Interviewer: The target is a DUF1380 domain-containing protein from Enterobacterales: MYGTVKEVIQYLSEINPEQPIGAIFWDSDDVKDALTMQRDEKISDELAVEALSLAIRKHDADNGICWDTFVNAVDVIRHEEANL

The starting minibinder is: SSPEAQKASANRRLPRKFAFMRPILYSVRANGPTEELVGNFYRALRLAKEFIEGNSLYQFSREADELEGEMERLLRAAGLL

The predicted pose of the binder on its target:
């Protein structure tokens, strides 16, 4: 799921409050951290949010989301923009 | 956002930086250091220390110091310190 905190709260409010769930939350600051840690690169808030959205939409159940997922999402966005 | 909300967010995010660093230590121990692995480790350590100081999360200082000490021992064993 991808959305604002307000949207996530609304989604959770529609679930049975007694249902056990497991959740891991990533935000755009985690994307920025990934680029800093792995590439010593500062990226814009806009790119970080776009990469987060792409990573959430394209993840798969076997691999999930990790630090590399965010770096790869930034690369995909940049590649697509370079080929416009 | 309030100081309490900022501290709660930092408490959630800081362990992720440590979790990034630990596999690097395992790789360096198993296969030796590389410029990329060492660079990634120290950039993450820098971010973690900045987080600790900026959010008064001093309960994590010992963990940061332990991770730093382990990398230093590995680099010394490899003749790089």
């Amino acid at each position: 799921m991808y959305g604002t905190v307000k949207e996530v709260i609304q989604y959770l409010s529609e679930i049975n409050p007694e249902q056990p769930i497991g959740a891991i939350f990533w935000d755009s600051d985690d994307v920025k951290d990934a680029l800093t840690m792995q590439r010593d690169e500062k990226i814009s808030d806009e790119l970080a949010v776009e990469a987060l959205s792409l990573a959430i939409r394209k993840h798969d159940a076997d691999n999930g989301i990790c630090w590399d997922t965010f770096v790869n999402a930034v690369d995909v966005i940049r590649h697509e923009e370079a080929n416009l | 956002s309030s100081p309490e909300a900022q501290k709660a967010s930092a408490n959630r995010r800081l362990p992720r930086k440590f979790a990034f660093m630990r596999p690097i230590l395992y790789s360096v121990r198993a296969n030796g250091p590389t410029e990329e692995l060492v660079g990634n480790f120290y950039r993450a350590l820098r971010l973690a220390k900045e987080f600790i100081e900026g959010n008064s999360l001093y309960q994590f200082s010992r963990e940061a110091d332990e991770l730093e000490g382990e990398m230093e021992r590995l680099l010394r064993a490899a003749g790089l310190l």

Designer: Every structure here, and every gain, loss or neutral effect, is computed rather than measured.

Interviewer: Binder R13, on helix 1, lies against target D29 and forms salt bridges with D29 and D33. True or false: R to G at position 13 costs some binding.

Designer: False; predicted binding is retained. Glycine makes no steady contact, so those bridges seem dispensable. The starting design remains the current lead.

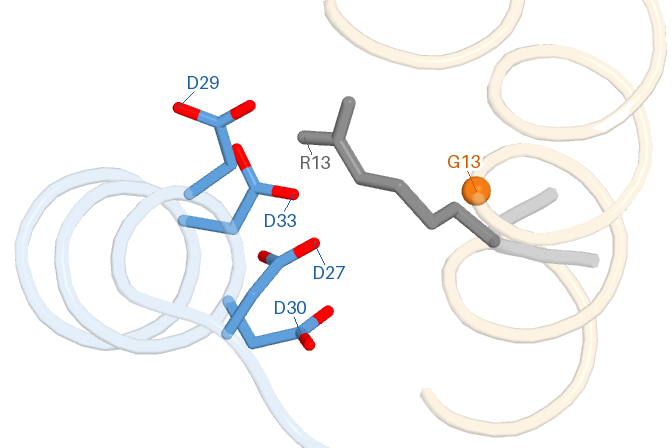
R to G at position 13, with the old side chain gray, the new residue orange, and target D27, D29, D30 and D33 blue. Each close-up shows one of several predicted models, with close polar atoms joined by dashes; some don't hold up in repeat predictions, and the text doesn't count them.

Interviewer: Binder L47, on helix 2, rests against target D33, T36 and M37. Does L to A at position 47 improve complementarity?

Designer: No, modelled binding worsens. No reliable pose emerges, but this design may need the nonpolar surface that leucine supplies.

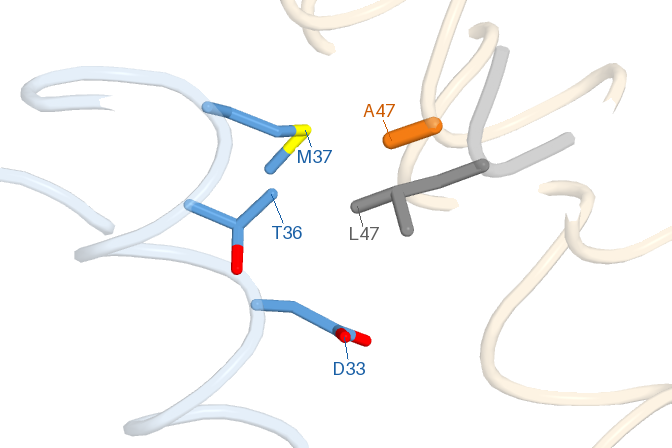
L to A at position 47, beside target D33, T36 and M37.

Interviewer: Returning to the arginine paired with target D29 and D33, does R to Y at position 13 lose or gain affinity?

Designer: It loses a great deal of predicted affinity, and the binder cannot be placed confidently. Since glycine is tolerated, the bulky ring is a likelier cause than the missing charge.

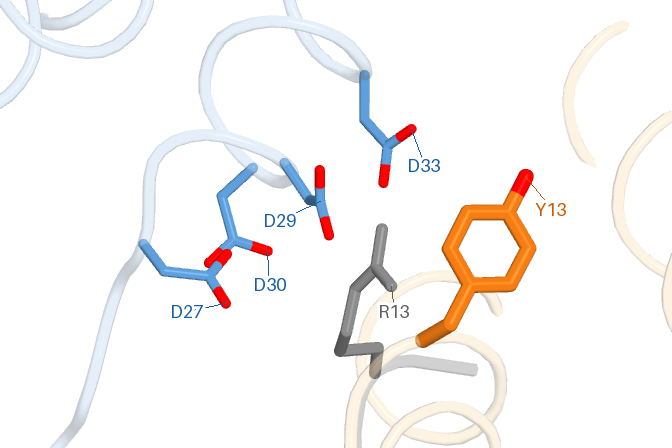
R to Y at position 13, near target D27, D29, D30 and D33.

Interviewer: Binder R16, on helix 1, hydrogen-bonds to the target's F25 backbone, packs against W26 and W67, and pairs with D30. What happens with R to K at position 16?

Designer: Binding is predicted to improve, making this variant the current lead. Lysine keeps the charge and the same contacts, so they don't explain the gain.

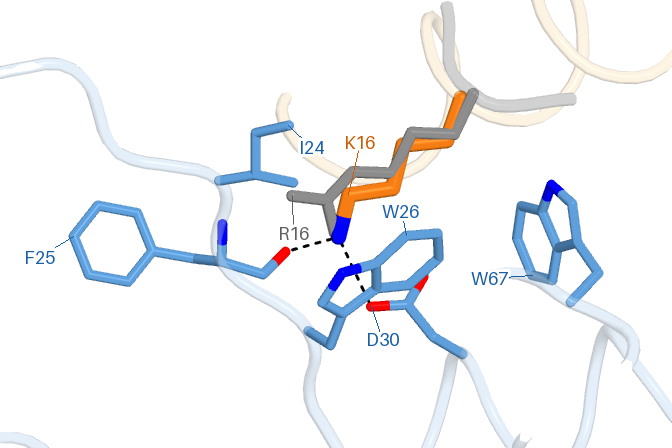
R to K at position 16, among target F25, W26, D30 and W67.

Interviewer: Could L to K at position 47, replacing the leucine against target D33, T36 and M37, cost some grip?

Designer: Yes, the modelled grip loosens. The pose is uncertain, but a charged tip may suit the target's T36 and M37 poorly, despite the aspartate nearby.

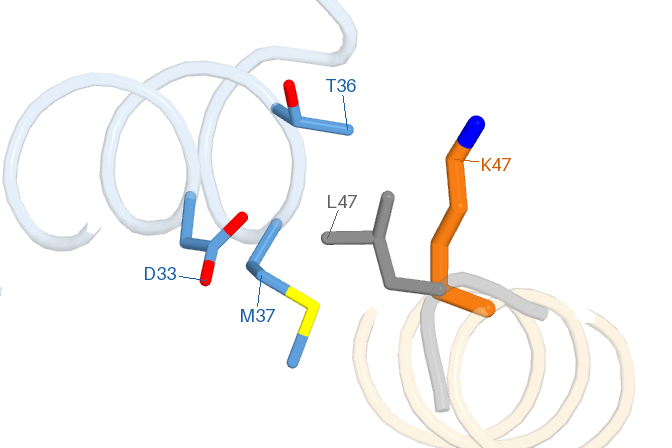
L to K at position 47, beside target D33, T36 and M37.

Interviewer: For that same leucine, what's the verdict on L to V at position 47?

Designer: Unfavourable, with weaker predicted binding. Valine reaches only target T36, probably because it is shorter. Binder R13 switches a salt bridge from target D29 to D27, binder K17 gains one with D29, and binder R43 loses its hydrogen bond to the T36 backbone.

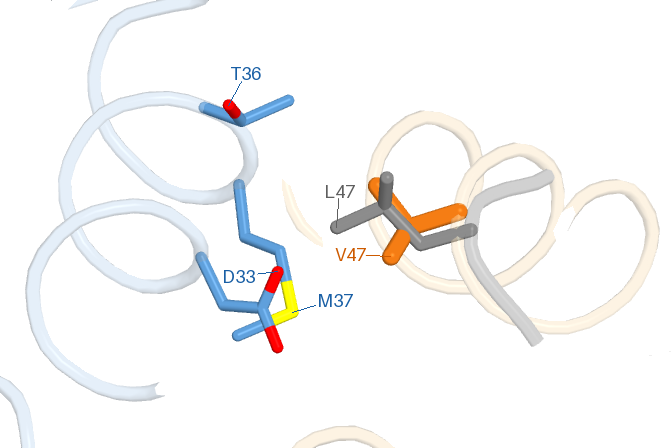
L to V at position 47, beside target D33, T36 and M37.

Interviewer: Binder A44, on helix 2, sits against target M37. True or false: A to L at position 44 costs binding.

Designer: True, and the computed loss is large, with no dependable pose. There is probably too little room for leucine against the methionine.

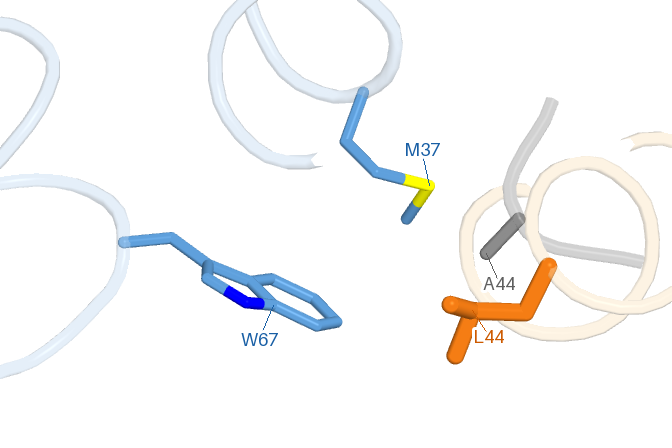
A to L at position 44, near target M37 and W67.

Interviewer: Binder S9, on helix 1, only grazes target D27 and D29. Does S to R at position 9 improve the fit?

Designer: No, predicted binding is about the same, so serine stays. Arginine just brushes target D29, suggesting that positive charge adds little without a steady pairing.

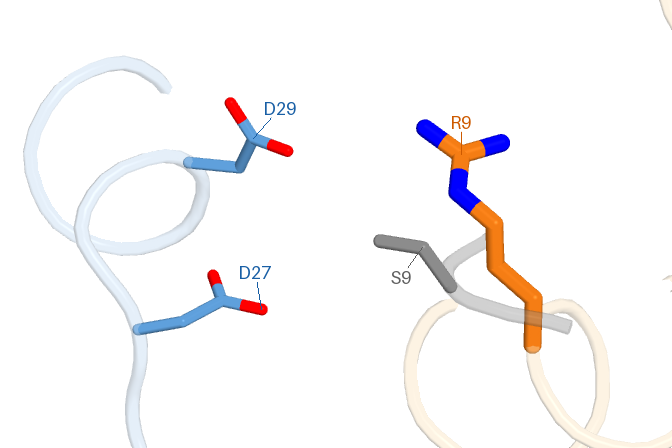
S to R at position 9, near target D27 and D29.

Interviewer: Binder K16 engages the target's F25 backbone, W26, W67 and D30. Does K to D at position 16 gain or lose affinity?

Designer: It loses predicted affinity. Aspartate still meets target W67, but gives up the backbone hydrogen bond and W26 packing. It also puts negative charge beside target D30, probably turning attraction into repulsion.

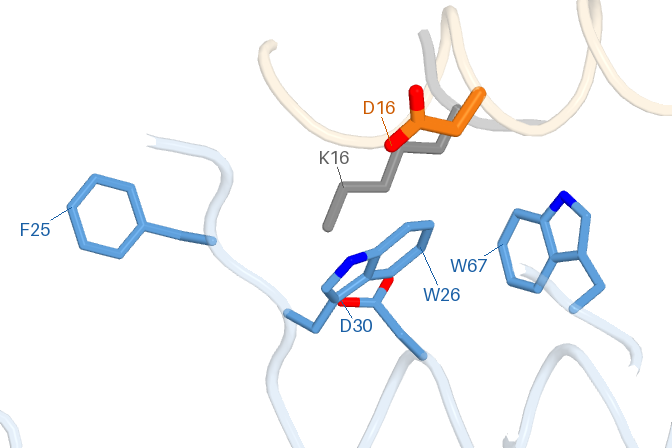
K to D at position 16, among target F25, W26, D30 and W67.

Interviewer: Binder R43, on helix 2, hydrogen-bonds to the target backbone at T36 and M37 and leans on M37 and D40. What happens with R to N at position 43?

Designer: Binding is expected to improve, and this becomes the current lead. Asparagine keeps the hydrogen bond and packing with target M37. Binder K17 now meets M37 while binder L47 leaves it, and binder K16 loses target W26. A compact polar side chain may let the helices settle better around the methionine.

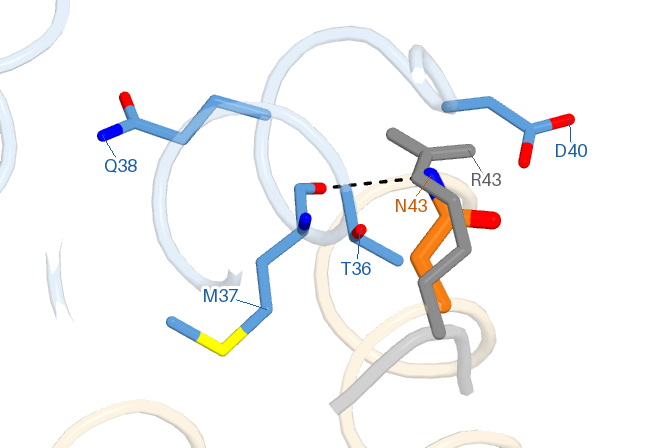
R to N at position 43, beside target T36, M37, Q38 and D40.

Interviewer: Binder F20, on helix 1, nestles against target M37, Q38 and W67. Could F to I at position 20 loosen the grip?

Designer: Yes, the predicted grip loosens sharply, leaving no trustworthy pose. A smaller, branched side chain probably cannot cover this patch as the flat aromatic ring does.

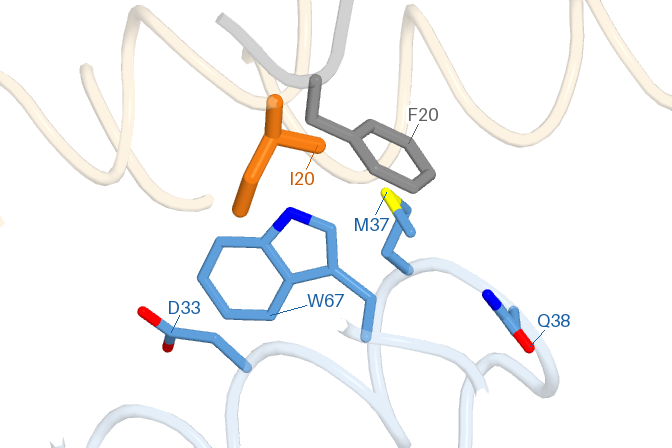
F to I at position 20, among target D33, M37, Q38 and W67.

Interviewer: Binder L47 now contacts only target D33 and T36. What's the verdict on L to A at position 47 in this setting?

Designer: Neutral in the prediction, so leucine stays. Alanine skims target T36, and binder K17 stops packing against target D33. This replacement hurt the starting design; perhaps leucine matters less once it no longer touches target M37.

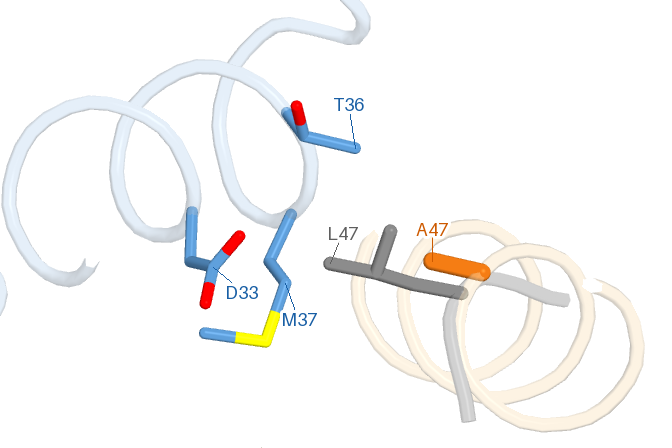
L to A at position 47, beside target D33, T36 and M37.

Interviewer: Binder R12, on helix 1, hardly reaches target D27. True or false: R to P at position 12 costs binding.

Designer: True; computed binding falls steeply, and the complex has no reliable arrangement. Proline lacks the backbone NH needed for helical hydrogen bonding, so it probably distorts the helix carrying binder K16 and F20.

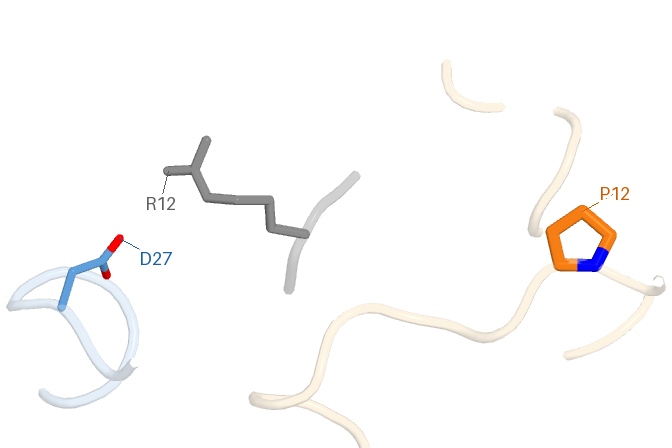
R to P at position 12, laid onto the earlier design's pose near target D27.

Interviewer: Binder F51, on helix 2, makes only glancing contact with target D33. Does F to L at position 51 improve complementarity?

Designer: Predicted binding does improve, and this variant becomes the current lead. Leucine has no steady target contact, and binder R13 loses its salt bridge to target D29, so the contacts leave the gain unexplained.

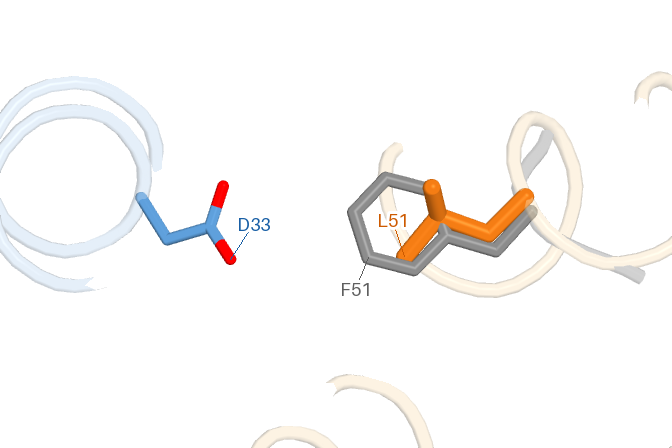
F to L at position 51, near target D33.

Interviewer: Binder N43 hydrogen-bonds to the target's M37 backbone and touches M37 and D40. Does N to Y at position 43 gain or lose affinity?

Designer: It loses heavily in predicted affinity, and its pose is unresolved. Size alone is an unlikely cause, since arginine fits. The rigid ring may be unable to tuck in and preserve the backbone hydrogen bond.

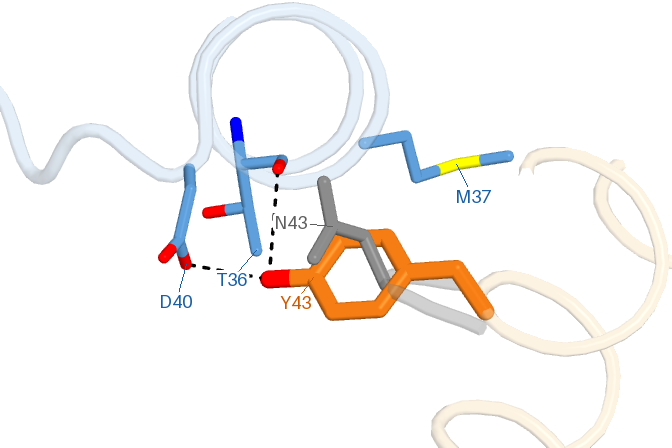
N to Y at position 43, beside target T36, M37 and D40.

Interviewer: Binder K17, on helix 1, lies against target D33 and M37, with a salt bridge to D33. What happens with K to I at position 17?

Designer: Modelled binding improves, and this is now the current lead. Isoleucine keeps only the contact with target M37, while binder R12 gains a salt bridge to target D27 and binder K16 regains target W26. Nonpolar packing on the methionine may be worth more here than the charge pair.

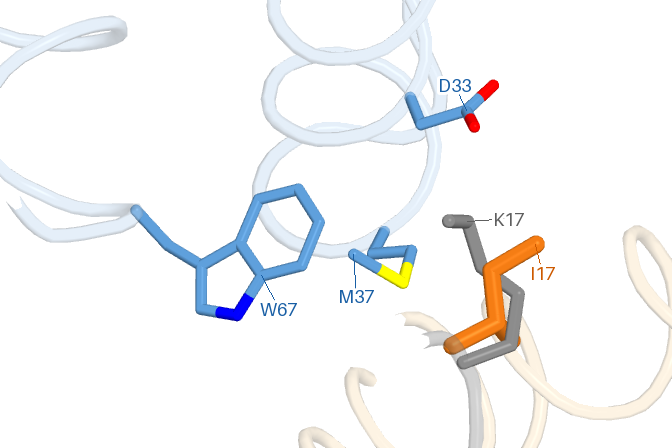
K to I at position 17, among target D33, M37 and W67.

Interviewer: Binder R46, on helix 2, forms a salt bridge with target D40. Could R to G at position 46 cost some grip?

Designer: No, the computed grip stays about as before, and the current lead keeps arginine. Glycine makes no lasting contact, so that bridge probably contributes little.

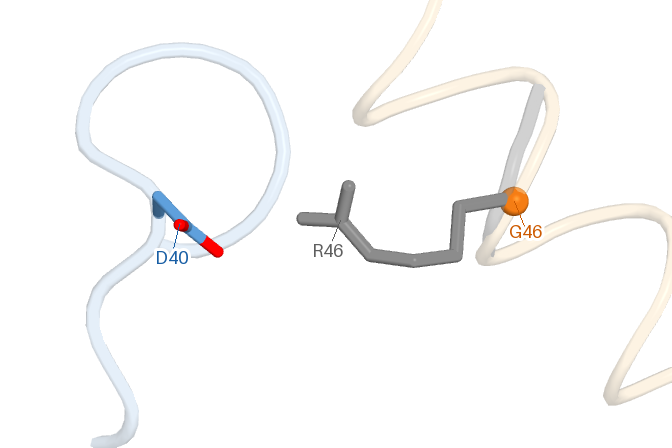
R to G at position 46, near target D40.

Interviewer: What's the verdict on A to T at position 44, where alanine meets target M37?

Designer: Unfavourable, with weaker binding expected. Threonine still touches target M37, but binder I17 no longer does. As with leucine, extra bulk seems to disturb the fit around the methionine.

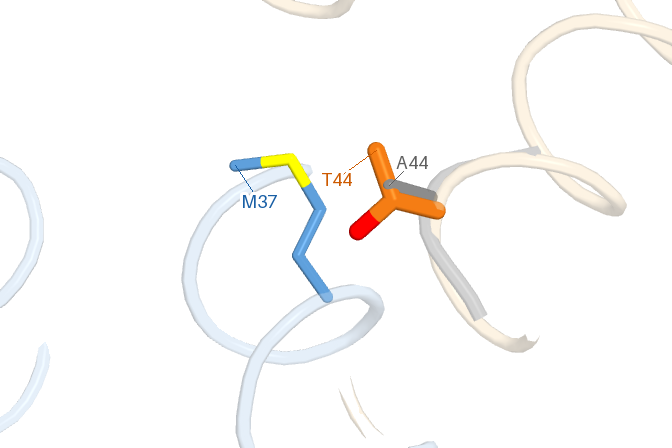
A to T at position 44, beside target M37.

Interviewer: Which variant ranks best overall?

Designer: The one combining R to K at position 16, K to I at position 17, R to N at position 43 and F to L at position 51. Its predicted binding is far better than the starting design's, and its interface is confidently modelled.

Its sequence is: SSPEAQKASANRRLPKIFAFMRPILYSVRANGPTEELVGNFYNALRLAKELIEGNSLYQFSREADELEGEMERLLRAAGLL

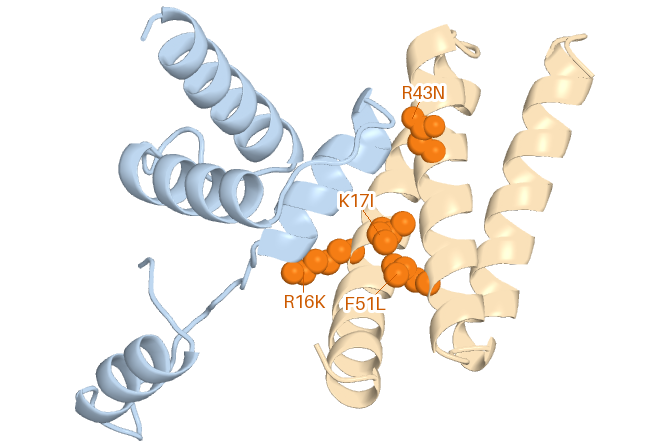
The whole final complex, with the target pale blue, the binder pale orange, and side chains that differ from the start as orange spheres.

Interviewer: What does this target want from a binder?

Designer: The predictions favour a close fit around target M37. On the binder, that means an aromatic ring at position 20 that also reaches target W67, nonpolar isoleucine at 17, small alanine at 44, and a compact hydrogen-bond donor at 43. They also favour a positive side chain at 16, lysine over arginine, meeting target D30 and the F25 backbone.

Leucine is the safest choice tried at binder position 47, though its importance varies with the rest of the design, and it outranks phenylalanine at 51 for unclear reasons. The salt bridges from binder positions 13 and 46 each appear optional. The predictions argue against tyrosine at 13 or 43, extra bulk at 44, negative charge at 16, isoleucine at 20, lysine or valine at 47, and proline at 12 within helix 1.